Designing a minibinder against a nucleotidyl transferase domain

The target was a polymerase nucleotidyl transferase domain-containing protein from an unclassified member of the Planctomycetota. The sequence used may represent a single domain of it.

Target sequence: MPVRSTGSADMQMSAEEHDALSRVAQALRDRFGAKEVILYGSAARGQLDEESDIDLLVVLPRMDWEIQKQIIGVCFEAQLVCGRVFSATCFTTQEMASSPLRSSPLVLAARREGQDL

Starting minibinder, 94 residues: MRRRRRRRRRKRFRAFLLFLKLAIEFSRDNSEAGAEIYRVLQRFFVFARHAAHDPSGPPVLRAIRARVEELIRRYSLSDRVRALIRAIFEIFER

Co-folded model of the target and the binder:
């Protein structure tokens, strides 16, 4: 195994924010079958400030309003705990396989700079 | 830089509240429309934050906006929901 890992972005998240992020990522994978949960944006770049959201790109096998509503709830609960907005932008696996949105600046940036959680 | 930072924070807070209100409206009414429109609008909001940094951003943003307009025509949305959608777009046109 590598002796030194540099996978840690210089994220300035508090311990409370890290806990909340871990719980959101766990919920997305366990409850909704997320295949990818990518932290991106200023948090991933180590440039988090008071105006920054915790930005997540989420890829999951299916989406309907019940699933979307529950994901909004998970993110809102995290915000209530730590005071920071969690923004989860969701795509389906089909969209990532066949939609032009997979080549959008958002998705490309998330894949280039992001951390799969 | 302090003025620009405060303006961005106000934009994000206003957008957050509008999306929360929109989610409440879709949960009460037109949940099938909500599944499509909410996701497309959320993508618009996120993409708009990144559009200034990528020359391919504006065409994607226009396509997303066109998709929202198509969905608005397809579903019989209430005046309240339409006003919320308009307010979200206006955040990024100012």
């Amino acid at each position: 195994m590598p002796v030194r890992s540099t996978g840690s972005a210089d994220m300035q998240m508090s311990a409370e924010e890290h806990d909340a992020l871990s719980r959101v990522a766990q919920a997305l994978r366990d409850r909704f079958g997320a295949k990818e949960v990518i932290l991106y944006g200023s948090a991933a770049r180590g440039q988090l400030d008071e105006e920054s959201d915790i930005d997540l790109l989420v890829v999951l096998p299916r989406m309907d309003w019940e699933i979307q509503k529950q994901i909004i709830g998970v993110c809102f609960e995290a915000q209530l705990v730590c005071g920071r907005v969690f923004s989860a932008t969701c795509f389906t696996t089909q969209e990532m396989a066949s939609s032009p949105l997979r080549s959008s600046p958002l998705v490309l940036a998330a894949r280039r700079e992001g951390q799969d959680l | 830089m302090r003025r620009r930072r405060r303006r961005r924070r106000r934009k994000r807070f206003r957008a957050f509240l509008l999306f929360l209100k929109l989610a409440i409206e879709f949960s009460r009414d037109n949940s099938e429309a909500g599944a499509e429109i909410y996701r497309v609008l959320q993508r618009f909001f996120v993409f708009a934050r990144h559009a200034a940094h990528d020359p391919s951003g504006p065409p994607v943003l226009r396509a997303i906006r066109a998709r929202v307009e198509e969905l608005i025509r397809r579903y019989s949305l209430s005046d309240r929901v339409r006003a919320l959608i308009r307010a979200i777009f206006e955040i990024f046109e100012r």

The target site spanned helical residues such as W65, Q68, E95 and L106, strand residues such as D55 and F91, and loop residues such as Y40, D53 and V85. All structures were modeled, so every effect on binding described here is a prediction rather than a measurement.

Each design was made from the best one so far, the incumbent, and compared with it. The first incumbent was the starting sequence, which could not be placed on the target with confidence.

1. F26W in the binder's helix 1 and Q42N in helix 2 weakened predicted binding. One substitution enlarged an aromatic ring and the other shortened an amide side chain. Neither design had a reliable binding mode, so contacts could not explain the difference, and both substitutions were dropped.

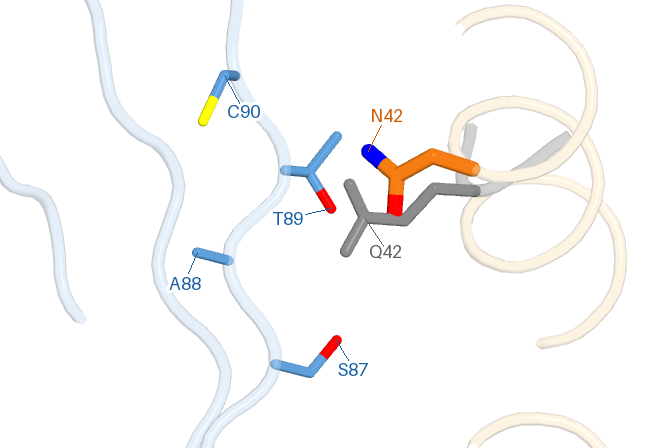
Q42N near target S87, A88, T89 and C90, with the old side chain in gray, the new one in orange and target residues in blue. The close-ups each come from a single predicted structure, whose polar contacts are dashed; the description keeps to bonds found in a majority of the models.

2. F26W was next paired with R49Y in helix 2, and predicted binding was again weaker. Tyrosine removed a positive charge, but the binder's placement remained too uncertain to tie the loss to either position. The starting sequence stayed.

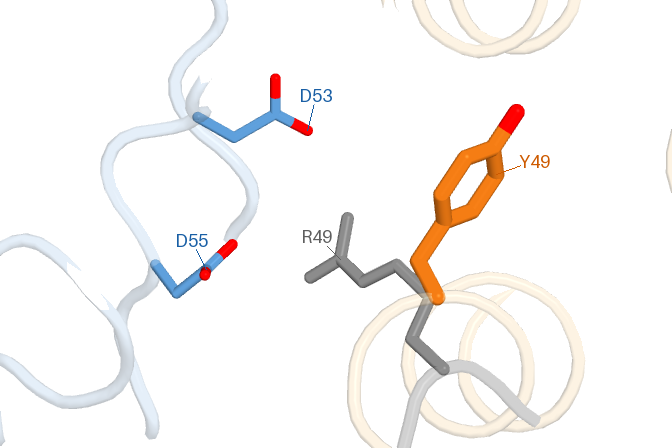
R49Y with target D53 and D55.

3. With R12K in helix 1 and Y38F in helix 2, predicted binding was weaker. These conservative substitutions kept a charge and a ring, respectively, and yielded no dependable interface. Neither was retained.

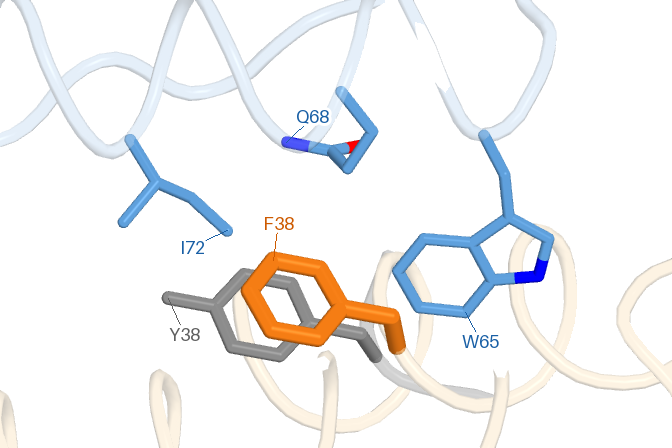
Y38F with target W65, Q68 and I72.

4. F47K and H50E, both in helix 2, also gave weaker predicted binding. They put opposite charges about one helical turn apart, but the binder still had no convincing position on the target, and the pair was discarded.

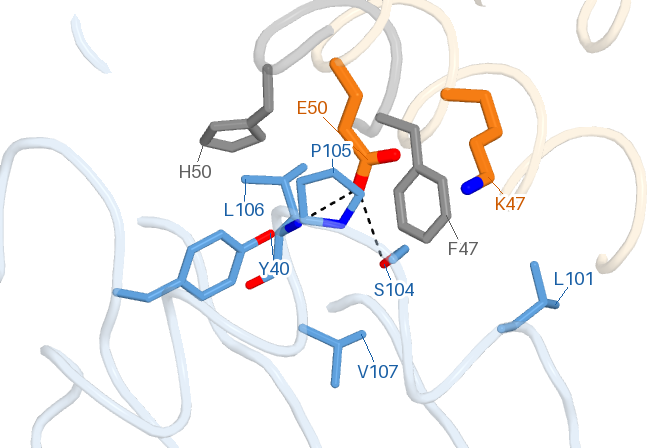
H50E and F47K with target Y40, L101 and S104 to V107.

5. Combining G34H and Y38L in helix 2 weakened predicted binding. The design added a ring at one position and removed one at the other, without producing trustworthy contacts to interpret. The incumbent was unchanged.

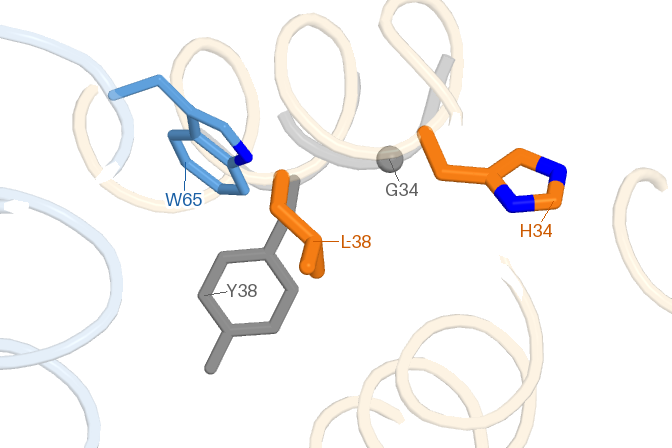
Y38L and G34H beside target W65, with the old binder superimposed on the new pose.

6. F16R, in helix 1, made predicted binding far stronger. The model now placed the binder confidently, with its R16 forming a salt bridge to target D53 and lying against target V85. Arginine offers a charged tip on a flexible, partly nonpolar stem, which probably suited this mixed surface better than a rigid ring. This design became the incumbent.

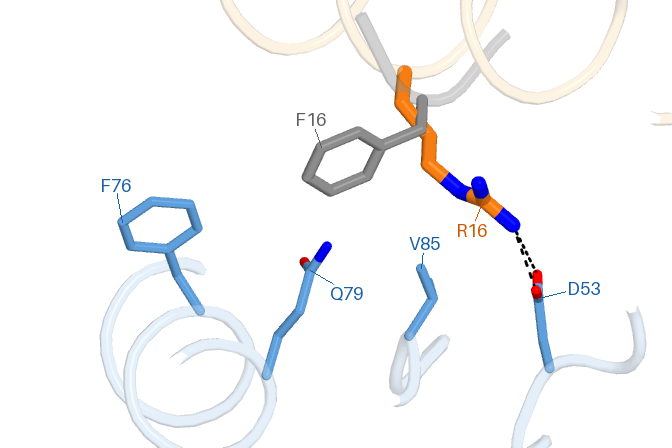
F16R with target D53, F76, Q79 and V85.

7. S31L, in the loop between binder helices 1 and 2, left predicted binding about the same. Serine had rested against target W65, whereas leucine made no consistent target contact. The added hydrophobic bulk apparently found nothing to fill, and serine was kept.

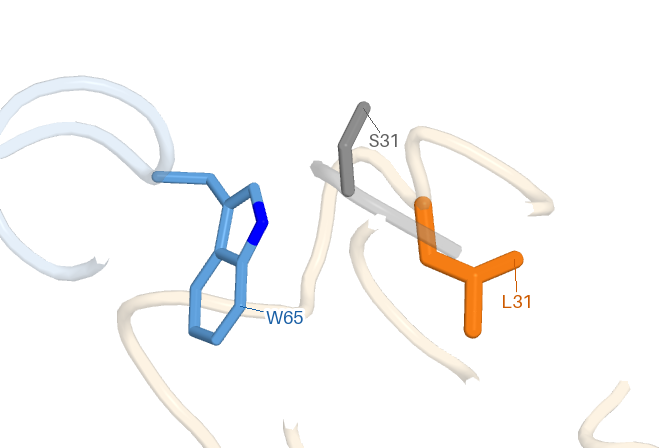
S31L beside target W65.

8. A35L and R43F, both in helix 2, strengthened predicted binding. Alanine had touched target D64 and W65, and the longer leucine also reached M63 and Q68. Binder R43 had formed a salt bridge with target E95, hydrogen-bonded to the C90 backbone and contacted F91. Phenylalanine gave up the polar bonds and nestled against target T89, F91, L101 and L106.

Nearby, binder S27 exchanged its hydrogen bond to target W65 for packing against W65 and K69, while the backbone of binder S31 gained a hydrogen bond to W65. Broader nonpolar contact plausibly outweighed the lost bonds, although the two contributions could not be separated. Both substitutions were carried forward.

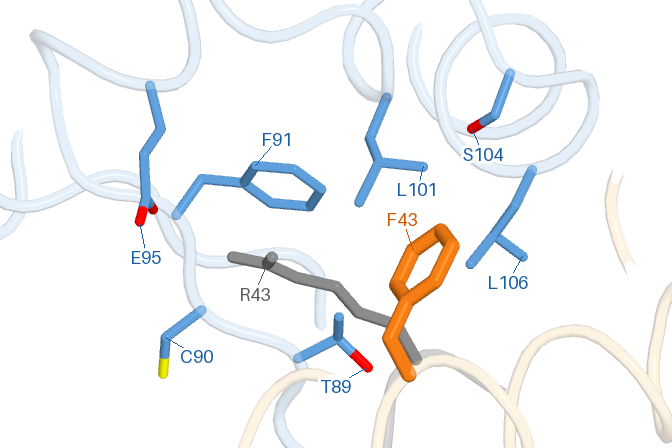
R43F with target T89, C90, F91, E95, L101 and L106.

9. R5F in helix 1 and F43W in helix 2 made little difference to predicted binding. Binder position 5 lost its contact with target E51. Tryptophan at 43 kept target F91 and L101, added E95 and hydrogen-bonded to the C90 backbone, but lost T89 and L106. The patch seemed to accept either aromatic residue, and the incumbent stood.

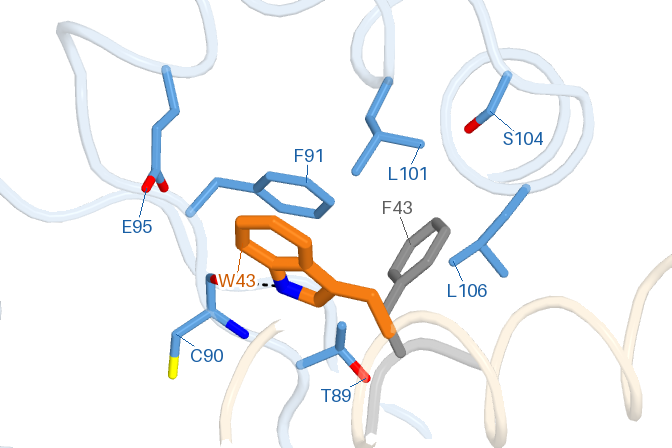
F43W with target T89, C90, F91, E95, L101 and L106.

10. Predicted binding was essentially unchanged by R16M in helix 1 and H50N in helix 2. In the incumbent, R16 hydrogen-bonded to target Q79 and touched V85. Methionine packed against both and against F76, suggesting that a long, flexible chain could serve here without a charge. Asparagine at 50 kept target L106 but lost histidine's contact with Y40 and hydrogen bond to D55.

Elsewhere, binder F13 gained contact with target Q79, and binder R9 lost a salt bridge to target E51. Gains and losses may have canceled, and the design was not adopted.

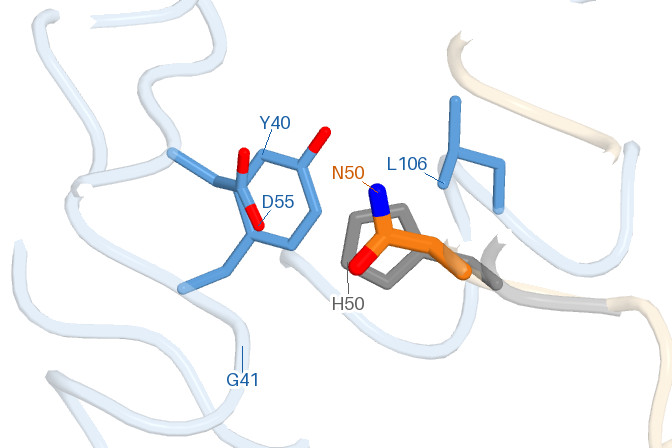
H50N with target Y40, G41, D55 and L106.

11. R49K and H50L, neighbors in helix 2, made predicted binding far weaker. Lysine preserved the salt bridges to target D53 and D55. Leucine still contacted target Y40 and L106 but could not hydrogen-bond to D55, and binder F47 lost touch with L106.

Since the asparagine design had lost the same hydrogen bond without a net penalty, that loss alone was an insufficient explanation. A wholly nonpolar residue beside the aspartate may have been costly, or lysine may have been a poorer partner than arginine. Both substitutions were rejected.

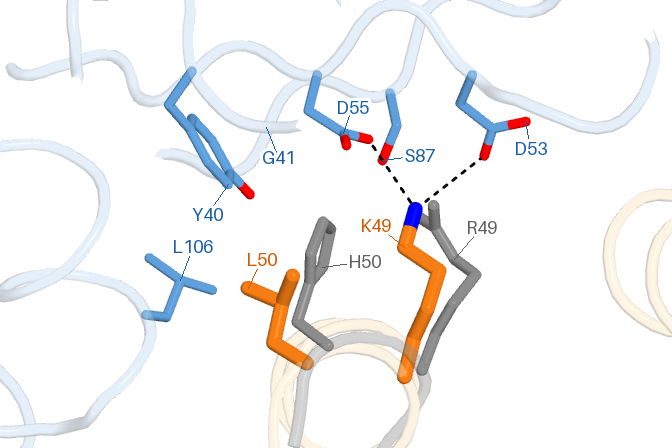
H50L and R49K with target Y40, D53, D55 and L106.

12. With Q42K and F47H in helix 2, predicted binding became stronger. Glutamine had only grazed target Q68 and A88, and lysine had no lasting target contact. The smaller, more polar ring at 47 kept target P105 and L106 but released S104.

Meanwhile, binder F43 extended to target S104 and V107, and binder H50 packed against target D55. Histidine may have let the helix seat more snugly, but an indirect contribution from lysine could not be excluded. The pair entered the incumbent.

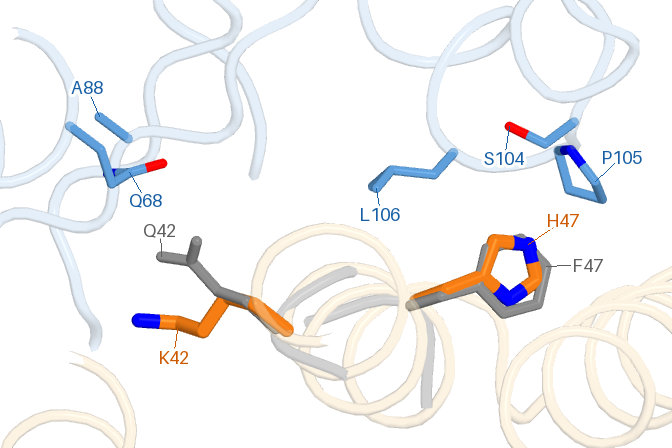
F47H and Q42K with target Q68, A88, S104, P105 and L106.

13. The reversion R16F in helix 1, together with L35E in helix 2, left predicted binding far weaker. The binder no longer had a reliable placement. R16 had contacted target V85, and L35 had lain against target M63, D64, W65 and Q68. Phenylalanine had already fared poorly at 16, and glutamate would have brought a negative charge close to target D64. Either could have been responsible, and neither was kept.

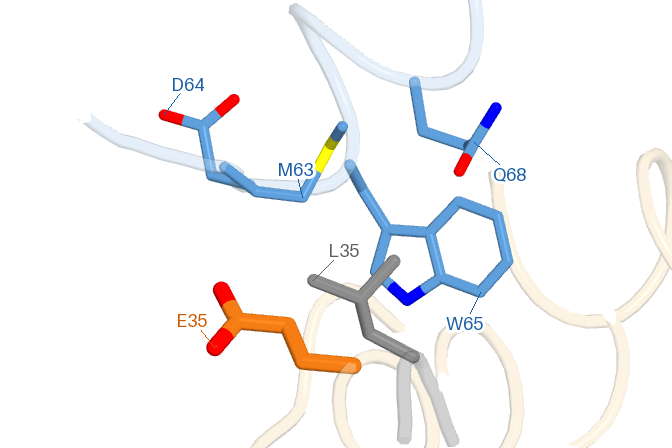
L35E with target M63, D64, W65 and Q68, the variant being superimposed on the earlier design's pose.

14. G34A, in helix 2, weakened predicted binding. Glycine had brushed target W65, while alanine made no sustained contact. Binder Y38 gained target I72, but binder A23 and S27 lost their packing on W65, and S27 also lost K69. Even one methyl group appeared to disturb how the two helices met the tryptophan, so glycine remained.

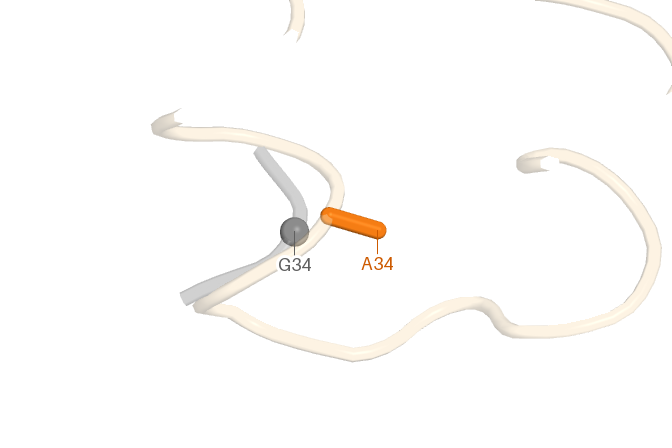
G34A, with no target residue close enough to be drawn.

15. R9H in helix 1 and S56A in helix 3 had no appreciable effect on predicted binding. Arginine had lacked a stable partner in this incumbent, and histidine only skimmed target E51. Alanine turned serine's glancing contact with target P105 into packing. Both positions seemed peripheral, and the substitutions were set aside.

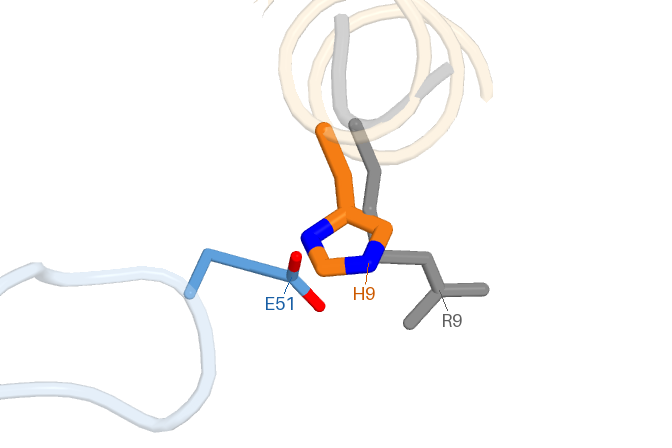
R9H beside target E51.

16. R12K in helix 1 and S31T in the following loop left predicted binding much as it was. Like arginine, lysine formed a salt bridge with target D53 and a hydrogen bond to the E51 backbone. Threonine preserved the hydrogen bond to target W65, which came from the binder's backbone. With the same interactions on offer, the incumbent was retained.

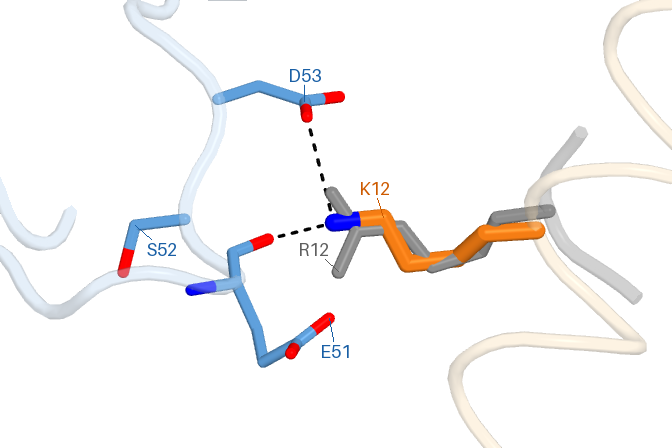
R12K with target E51, S52 and D53.

17. Predicted binding was far weaker with R5W in helix 1 and Y38Q in helix 2. Tryptophan made only marginal contact with target E51, where arginine had packed. Tyrosine had lain against target W65 and Q68, whereas glutamine contacted D64 and W65 and hydrogen-bonded to the D64 backbone.

The binder shifted, and its S27, S31 and L35 lost interactions with target K69, W65 and M63, respectively. New contacts from binder R9 and F13 to target E50, F76 and Q79 did not compensate. Because an earlier design had tolerated an aromatic residue at 5, losing the tyrosine ring was the likelier cause, though it was not tested alone. The design was discarded.

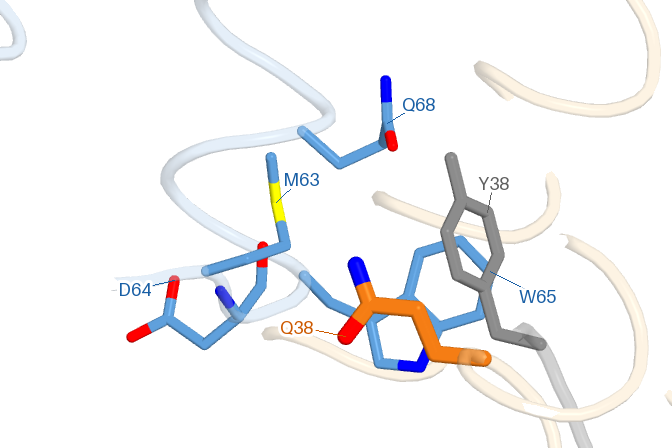
Y38Q with target M63, D64, W65 and Q68, the old binder being superimposed on the new pose.

18. R12F in helix 1 and V46I in helix 2 gave weaker predicted binding. Phenylalanine lost arginine's bonds to target D53 and the E51 backbone. Valine had lightly touched target Y40, S87, T89 and L106, while isoleucine packed on L106 alone.

Binder F43 lost target S104, L106 and V107, although binder H47 gained a hydrogen bond to S104 and binder R49 packed against target D53. The missing charge, crowding by isoleucine, or both could have explained the decline. Neither substitution was adopted.

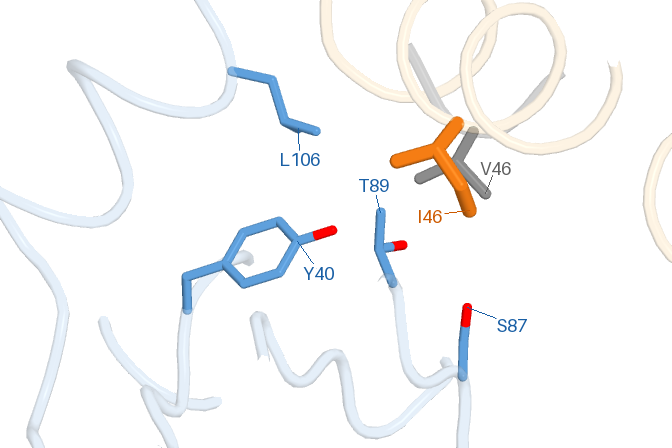
V46I with target Y40, S87, T89 and L106.

The best design overall was design 12, carrying F16R, A35L, Q42K, R43F and F47H. Its modeled interface was confident, and its predicted binding was far stronger than that of the starting sequence.

Final sequence: MRRRRRRRRRKRFRARLLFLKLAIEFSRDNSEAGLEIYRVLKFFFVHARHAAHDPSGPPVLRAIRARVEELIRRYSLSDRVRALIRAIFEIFER

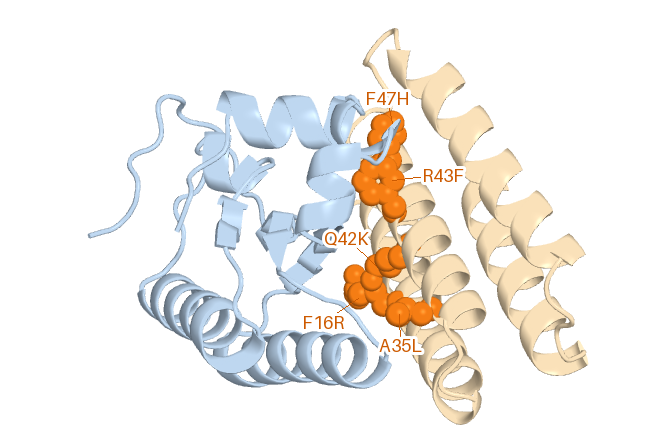
The final complex, with the target in pale blue, the binder in pale orange and side chains that differ from the start as orange spheres.

The predictions favored a binder that covered two largely nonpolar areas and complemented an acidic one. Target W65 was surrounded by binder A23, F26, S27, L35 and Y38, with a hydrogen bond from the S31 backbone. Leucine at 35, tyrosine at 38 and glycine at 34 were the preferred combination. The patch around target F91, L101, P105 and L106 suited an aromatic residue at binder position 43, supported by H47, V60 and I64.

Acidic target residues were best met by positive charges: binder R12 or K12 at D53, R49 at D53 and D55, and R39 at E95, though position 39 was never varied. Beside target D55, binder position 50 appeared to prefer histidine or asparagine. Near target V85, binder position 16 accepted flexible arginine or methionine.

The clearest things to avoid, according to the models, were phenylalanine at binder position 16 and added bulk at 34. Glutamate at 35, glutamine at 38, phenylalanine at 12, isoleucine at 46, and lysine at 49 with leucine at 50 were also suspect, but appeared only in paired substitutions.